Biochemist: What is the target, and where does the binder sit?

Structural biologist: It is a bacterial protein annotated as containing a 4Fe-4S Mo/W bis-MGD-type domain, and we may be seeing only part of it. Our nanobody sits against a short helix, the edge of a strand and neighboring loops. All structures and outcomes here are computed, and no experiment supports them.

Biochemist: These are the sequences, each numbered sequentially rather than by an antibody scheme.

Target: MEKIITCTVCPRGCEIHVKGQGNVIESITGFFCKRGKTFATDEFILPKRIFTSTVKVESADEPLLPVRSDASIPKDKLFACMEIVRNTMVKAPLAIGDVVIENILGLGCNIVACKSVEKIHQ

Starting nanobody: QVQLVESGGGLVQAGGSLRLSCAASRRELRYQARAWFRQAPGKEREFVAKIGGVGDTTTYGDSVKGRFTISRDKGKNTVYLQMDSLKPEDTAVYYCAAQLNYSRGTRPESFDYWGQGTQVTVSS

Predicted structure:
Amino acid sequence: MEKIITCTVCPRGCEIHVKGQGNVIESITGFFCKRGKTFATDEFILPKRIFTSTVKVESADEPLLPVRSDASIPKDKLFACMEIVRNTMVKAPLAIGDVVIENILGLGCNIVACKSVEKIHQ
Amino acid sequence: QVQLVESGGGLVQAGGSLRLSCAASRRELRYQARAWFRQAPGKEREFVAKIGGVGDTTTYGDSVKGRFTISRDKGKNTVYLQMDSLKPEDTAVYYCAAQLNYSRGTRPESFDYWGQGTQVTVSS
């Protein structure tokens, strides 16, 4: 398997060529720095992304609360995270950064609120 | 307006077993924490067991630890309480409860939805 990975650790945007199978790297070229080499290696073996979505919120003047993961999640787990979030409800009030879902899928990261939501007064 | 329905209560001899079920009608409770409480006549509601939201972390009251097991079937949106080695002291109305915001503890006030309860009677 061969991939061309654009490095995102600095504005250079190096195009890094990675050859390998599974978690074994056979060759890696095109990086400018050690951080770029590490980034491309990690991306080839186990690509990860920040997860973003919304959750239903009760007792608020808005029906949905934007949420995100507080660490990168393996790309192949994002759909499973969406299923959980789609079937989750929280109750106002919530502050930015509050944990909505702890240790999602056992991945060692939380899903947190991206904004504050006040409780309806009445 | 009932969000949680308990079933499986009944009369059983000491040393026997029962399995309680708590079905939730709303899909948004599927990954939320669920708990069992019980209340004997003339006593305050007592925490029995809680299963956490996504991670299924379990917590038990001291009086039932080792004898009761809480579990979940997320596909059926149902939580179970397996009660083994039952004692007359376990006689109570058992209530299922759900807690929306994840880390609010085990006090009854932190639970947002409650079932109507199911009677468990353990004869000596």

The best design so far serves as the template for each trial. What does Val54→Gln in the binder's CDR2 do?

Structural biologist: It is predicted to be beneficial. Val54 rests against the target's Ile84 and Ile101. Gln54 instead lies against Ile104 and hydrogen-bonds to the backbone of Glu102, Asn103 and Leu105. A long side chain ending in an amide probably suits this loop's available backbone groups. The change enters the template.

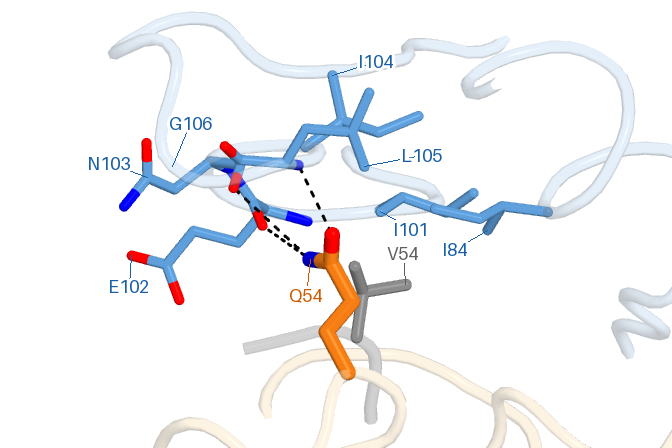
Val54→Gln beside target residues Ile101 to Gly106, with the old side chain gray, the new one orange and the target blue. Dashes in these pictures mark polar contacts in a single prediction; the description keeps to bonds found in a majority of the models.

Biochemist: What about Leu29→Tyr, Gly55→Leu and Tyr102→Trp together, one in each CDR?

Structural biologist: The combination outperforms the template in silico. Leu29 only grazes the target's Asn87 and Met89, whereas Tyr29 hydrogen-bonds to Glu58. Gly55 has no lasting contact, but Leu55 lies against the target's Asn103, Leu105 and Gly106. Trp102 keeps tyrosine's contact with the target's Val99 and Glu102, though without the hydrogen bond. The binder's Gln54 also picks up Ile84 and Ile101. No single change can take the credit, and all three carry forward.

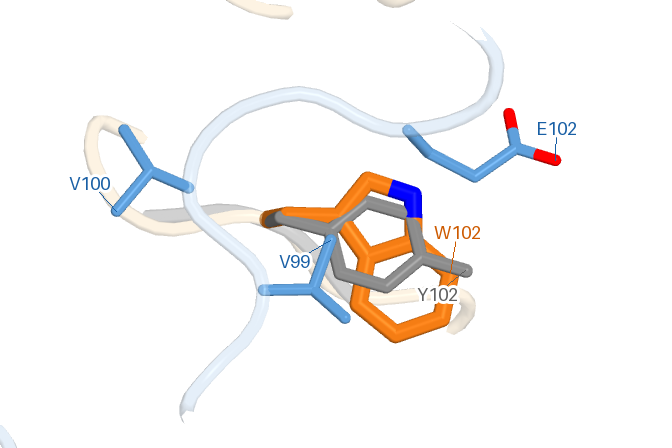
Tyr102→Trp with target residues Val99, Val100 and Glu102.

Biochemist: How does Tyr31→Ile in CDR1 fare?

Structural biologist: It is computed to be strongly unfavorable. Tyr31 leans on Ile84 and Asn87 in the target's helix, and with isoleucine the binder cannot be placed reliably. Hydrophobicity alone seems insufficient here, so tyrosine stays.

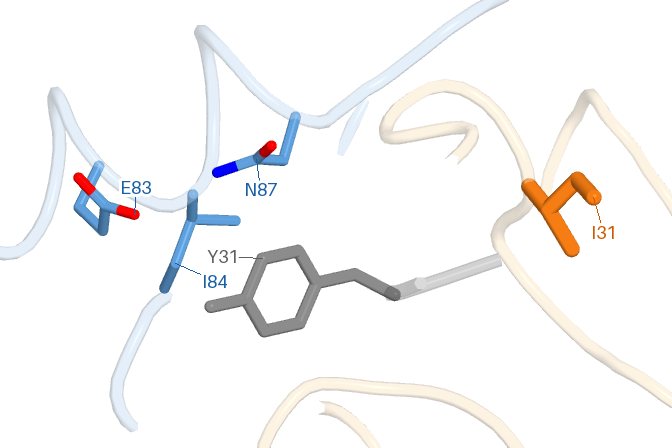
Tyr31→Ile laid onto the earlier pose, by target residues Glu83, Ile84 and Asn87.

Biochemist: And Tyr31→Ser?

Structural biologist: That variant is predicted to bind much more weakly. Ser31 only brushes the target's Ile84, Asn87 and Thr88. The binder also loses hydrogen bonds from Arg27 to Asn87 and from Glu28's backbone to Met89's. Serine has a hydroxyl but presumably lacks the reach and bulk to brace CDR1 against the helix. The template stands.

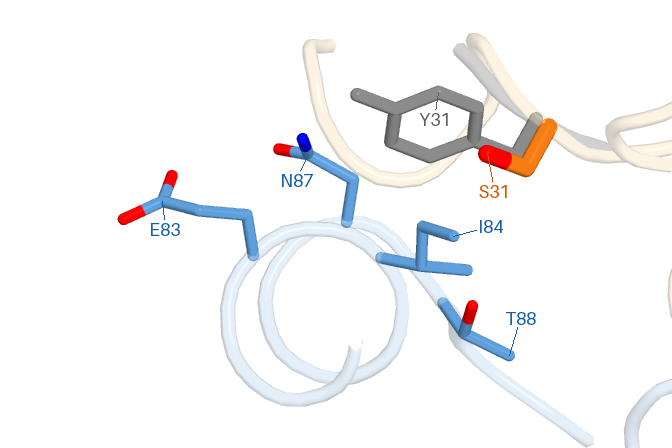
Tyr31→Ser with target residues Ile84, Asn87 and Thr88.

Biochemist: Suppose we combine Tyr29→Lys, Leu55→Gln and Asn101→Gln.

Structural biologist: The set is predicted to be highly deleterious. In the template, Tyr29 bonds to the target's Glu58, Leu55 covers the loop around Leu105, and Asn101 bonds to the backbone of Lys91. The variant has no trustworthy placement, so we cannot tell which change is responsible. None is kept.

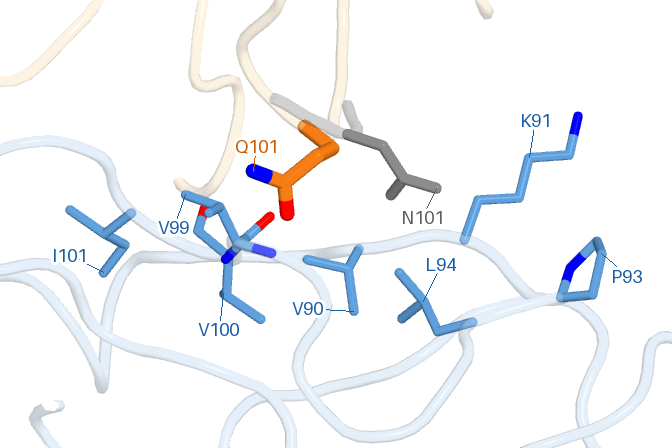
Asn101→Gln laid onto the earlier pose, near target residues Val90, Lys91 and Val99.

Biochemist: What happens with Leu100→Asp in CDR3?

Structural biologist: It underperforms badly in silico. Leu100 lies against the target's Lys91, so a salt bridge might seem possible, but no dependable binding mode emerges. Leucine probably suits the hydrocarbon part of that lysine, where a carboxylate would be costly to shield from water. Leucine remains.

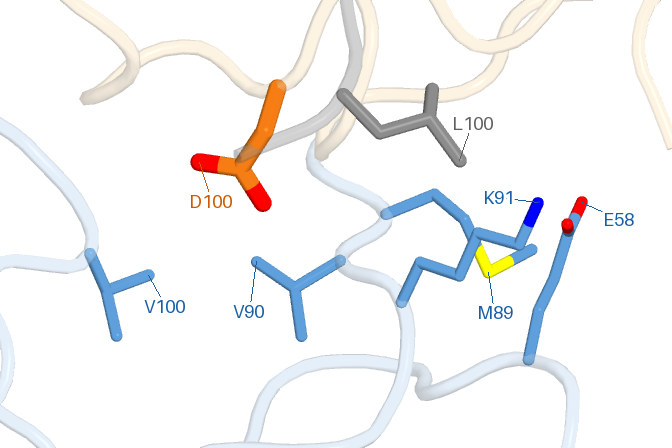
Leu100→Asp laid onto the earlier pose, near target residues Met89, Val90 and Lys91.

Biochemist: What if the current template gets the reversion Gln54→Val?

Structural biologist: The reversion is computed to be unfavorable. Val54 touches only the target's Ile84, giving up Ile101, Ile104 and the backbone hydrogen bonds. The neighboring Leu55 also loses the target's Asn103. We keep glutamine.

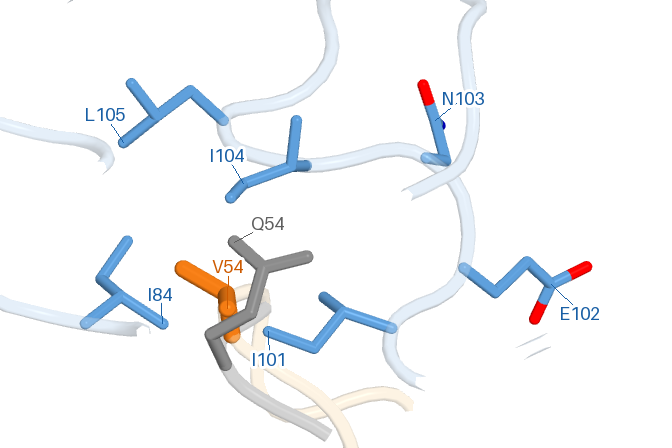
Gln54→Val with target residues Ile84 and Ile101 to Leu105.

Biochemist: And Gln54→Leu, which is closer in size?

Structural biologist: Much weaker binding is predicted, and the binder's position becomes uncertain. Leucine's side chain cannot make glutamine's hydrogen bonds to the target's backbone, which suggests that size is no substitute for the amide. The change is dropped.

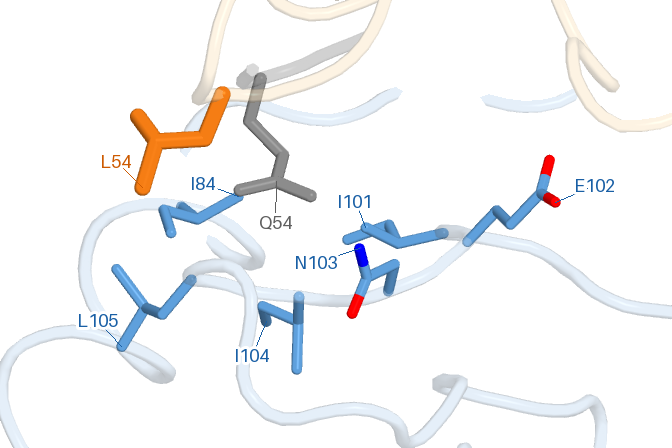
Gln54→Leu with target residues Ile84 and Ile101 to Leu105.

Biochemist: Back in CDR1, what does Gln32→Asn do?

Structural biologist: This variant is predicted to bind more tightly. Asn32 preserves glutamine's hydrogen bond to the backbone of the target's Met89 and adds contact with Thr88 and Met89. The binder's Glu28 and Arg30 gain backbone-to-backbone bonds with Thr88 and Asn87, respectively. Its Arg27 loses a bond to the target's Arg86 but also escapes the like charges of Arg86 and Lys56. The shorter amide may let CDR1 settle closer. Asn32 joins the template.

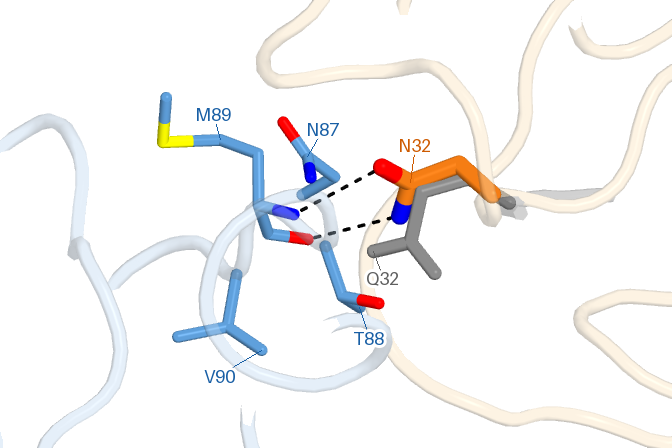
Gln32→Asn with target residues Asn87 to Val90.

Biochemist: How about Glu28→Gln, Tyr31→Asn and Tyr113→Asn together?

Structural biologist: Together they underperform in silico. Gln28 retains glutamate's backbone bonds and its contact with the target's Lys56, and adds contact with Met89. Asn31 stays against Asn87 and trades tyrosine's packing against Ile84 for a bond to its backbone. In CDR3, Asn113 scarcely reaches the target's Glu58, which Tyr113 both touches and hydrogen-bonds. Losing two rings could explain the result, but the effects cannot be separated. The template is unchanged.

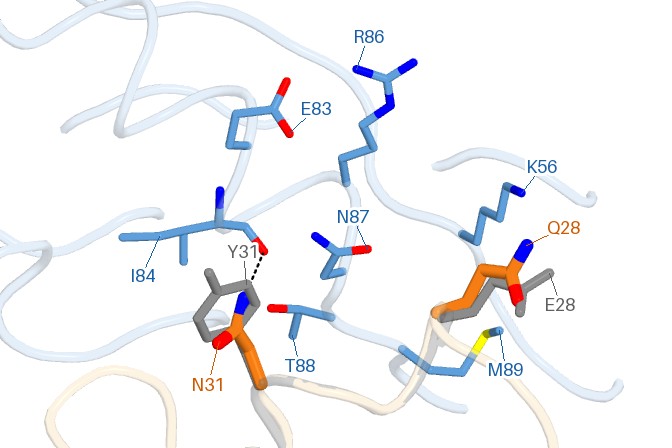
Glu28→Gln and Tyr31→Asn with target residues Lys56, Ile84, Asn87 and Met89.

Biochemist: What is the effect of Leu55→Met?

Structural biologist: It is predicted to be neutral. Met55 still covers the target's Leu105 and Gly106, though not Asn103. Either hydrophobic side chain seems adequate, and the template keeps leucine.

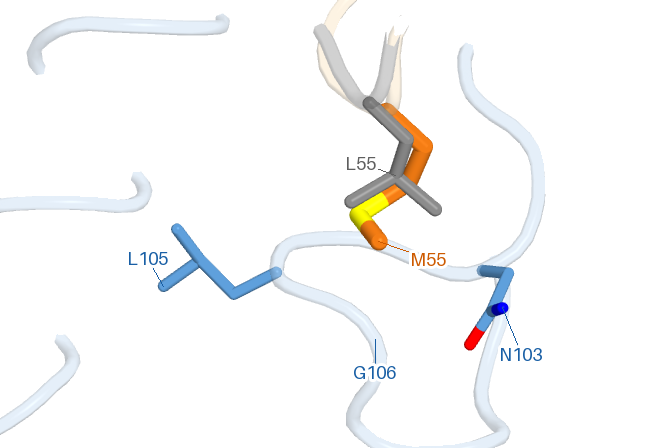
Leu55→Met with target residues Asn103, Leu105 and Gly106.

Biochemist: And Gln54→Leu again, now with Asn32 present?

Structural biologist: It is computed to be very unfavorable here too. This time we can see Leu54 against the target's Ile84 and Ile104, with the backbone hydrogen bonds and the Ile101 contact gone. The binder's Leu55 also loses Leu105. As with valine, hydrophobic contact apparently cannot replace those bonds, so Gln54 stays.

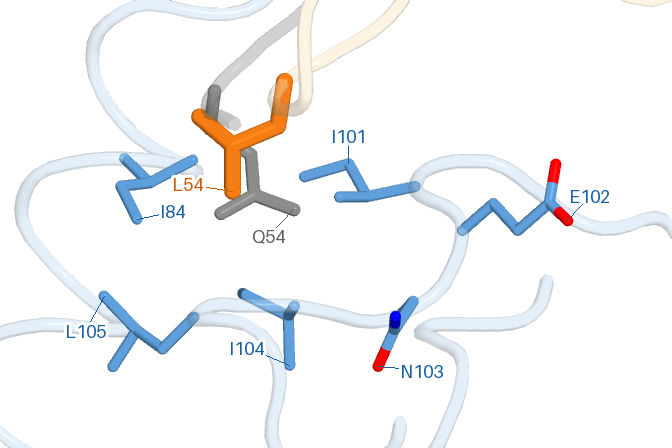
Gln54→Leu with target residues Ile84, Ile101 and Ile104.

Biochemist: What comes of Tyr29→Leu, Asn32→Trp and Asn101→Val?

Structural biologist: That combination is predicted to be deleterious. Leu29 still touches the target's Met89 but loses Glu58. Trp32 keeps the bond to Met89's backbone and exchanges Thr88 for Val90. Val101 abandons Lys91 for the target's Val99 and Glu102. The binder shifts, and its residues 28, 30 and 31 lose backbone bonds to Thr88 or Asn87. The new contacts apparently fail to compensate, though no one change can be blamed. None carries forward.

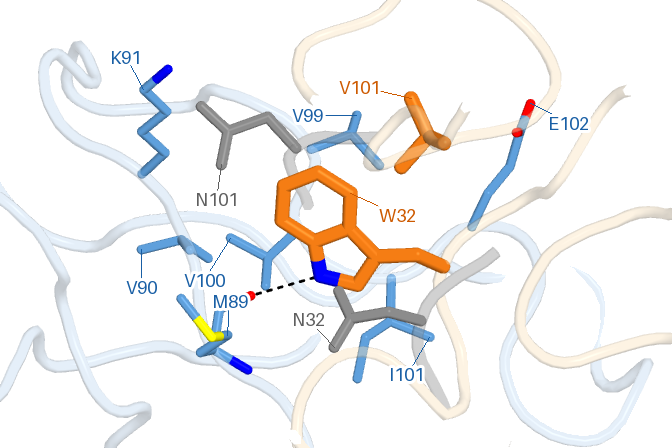
Asn32→Trp and Asn101→Val with target residues Met89, Val90, Lys91, Val99 and Glu102.

Biochemist: How does Tyr31→Phe compare?

Structural biologist: It is predicted to bind far more weakly, with no reliable placement. Only the hydroxyl is removed, yet Tyr31's contacts are packing against the target's Ile84 and Asn87 and a backbone bond to Asn87. They don't explain so large a loss. Tyrosine is retained.

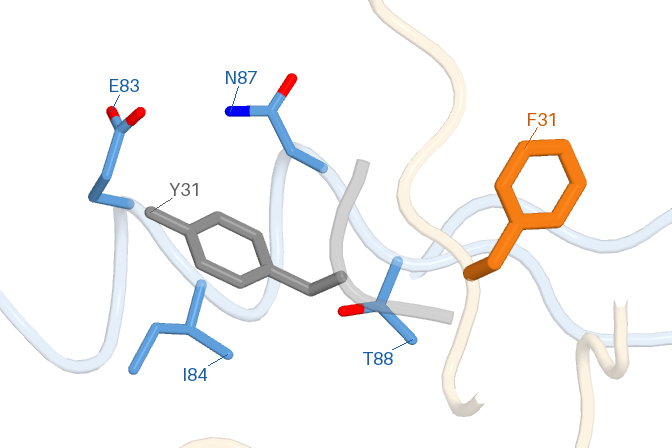
Tyr31→Phe laid onto the earlier pose, by target residues Glu83, Ile84 and Asn87.

Biochemist: And Glu28→Asn?

Structural biologist: In silico, it makes no appreciable difference. Asn28 keeps the backbone bond to the target's Thr88 but loses the one to Met89 and the contact with Lys56. Meanwhile the binder's Arg30 gains packing against Asn87, and Asp112 against Lys91. The negative charge appears dispensable, although the template keeps Glu28.

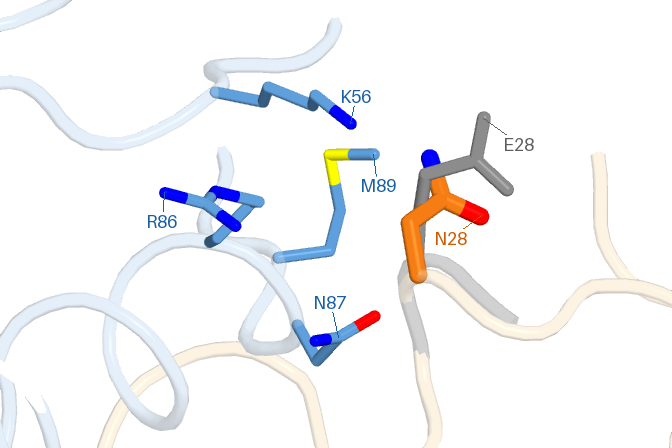
Glu28→Asn with target residues Lys56, Asn87 and Met89.

Biochemist: What does Leu100→Arg do?

Structural biologist: It is predicted to be severely deleterious. In this template Leu100 nestles against the target's Met89, Val90 and Lys91, and arginine leaves the binder without a credible position. Since aspartate also fares badly, this largely nonpolar patch probably disfavors either charge. Leucine stays.

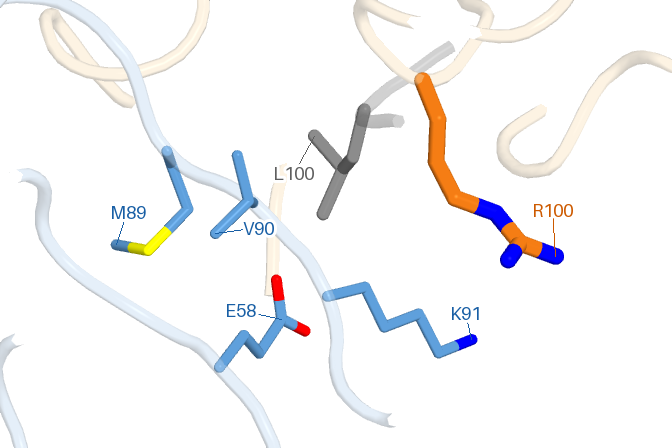
Leu100→Arg with target residues Glu58, Met89, Val90 and Lys91.

Biochemist: So which design is best overall?

Structural biologist: The one carrying Leu29→Tyr, Gln32→Asn, Val54→Gln, Gly55→Leu and Tyr102→Trp. It far outperforms the starting nanobody in silico, and its interface is predicted with confidence.

Final nanobody: QVQLVESGGGLVQAGGSLRLSCAASRREYRYNARAWFRQAPGKEREFVAKIGGQLDTTTYGDSVKGRFTISRDKGKNTVYLQMDSLKPEDTAVYYCAAQLNWSRGTRPESFDYWGQGTQVTVSS

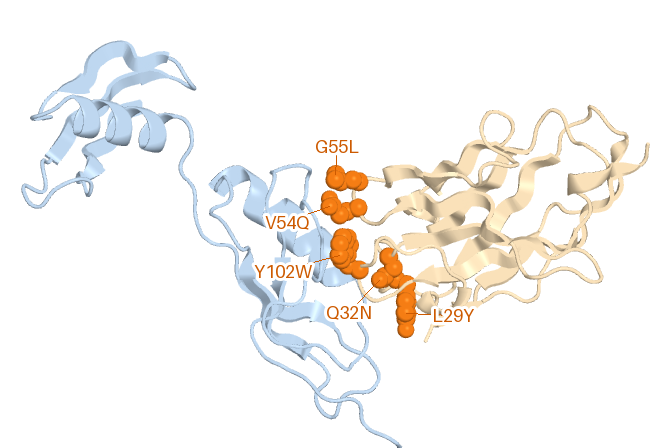
The whole final complex, with the target pale blue, the binder pale orange and side chains that differ from the start as orange spheres.

Biochemist: What does this target want from a binder?

Structural biologist: The predictions favor hydrogen bonds to its backbone, flanked by close packing. In CDR1, that means pairing with the target's Asn87 to Met89, with a short amide at binder position 32 and specifically tyrosine at 31, against the helix. In CDR2, they favor glutamine at 54, bonding to the target's Glu102, Asn103 and Leu105, beside leucine or methionine at 55. In CDR3, they favor leucine at 100, against Met89 to Lys91.

The best model also uses Tyr29 and Tyr113 at the target's Glu58, Asn101 and Asp112 at Lys91, and Trp102 and Arg104 at Glu102, though none is tested alone. Position 28 looks more forgiving. The predictions argue against replacing Tyr31, even with phenylalanine, against purely hydrophobic side chains at 54, and against either charge at 100.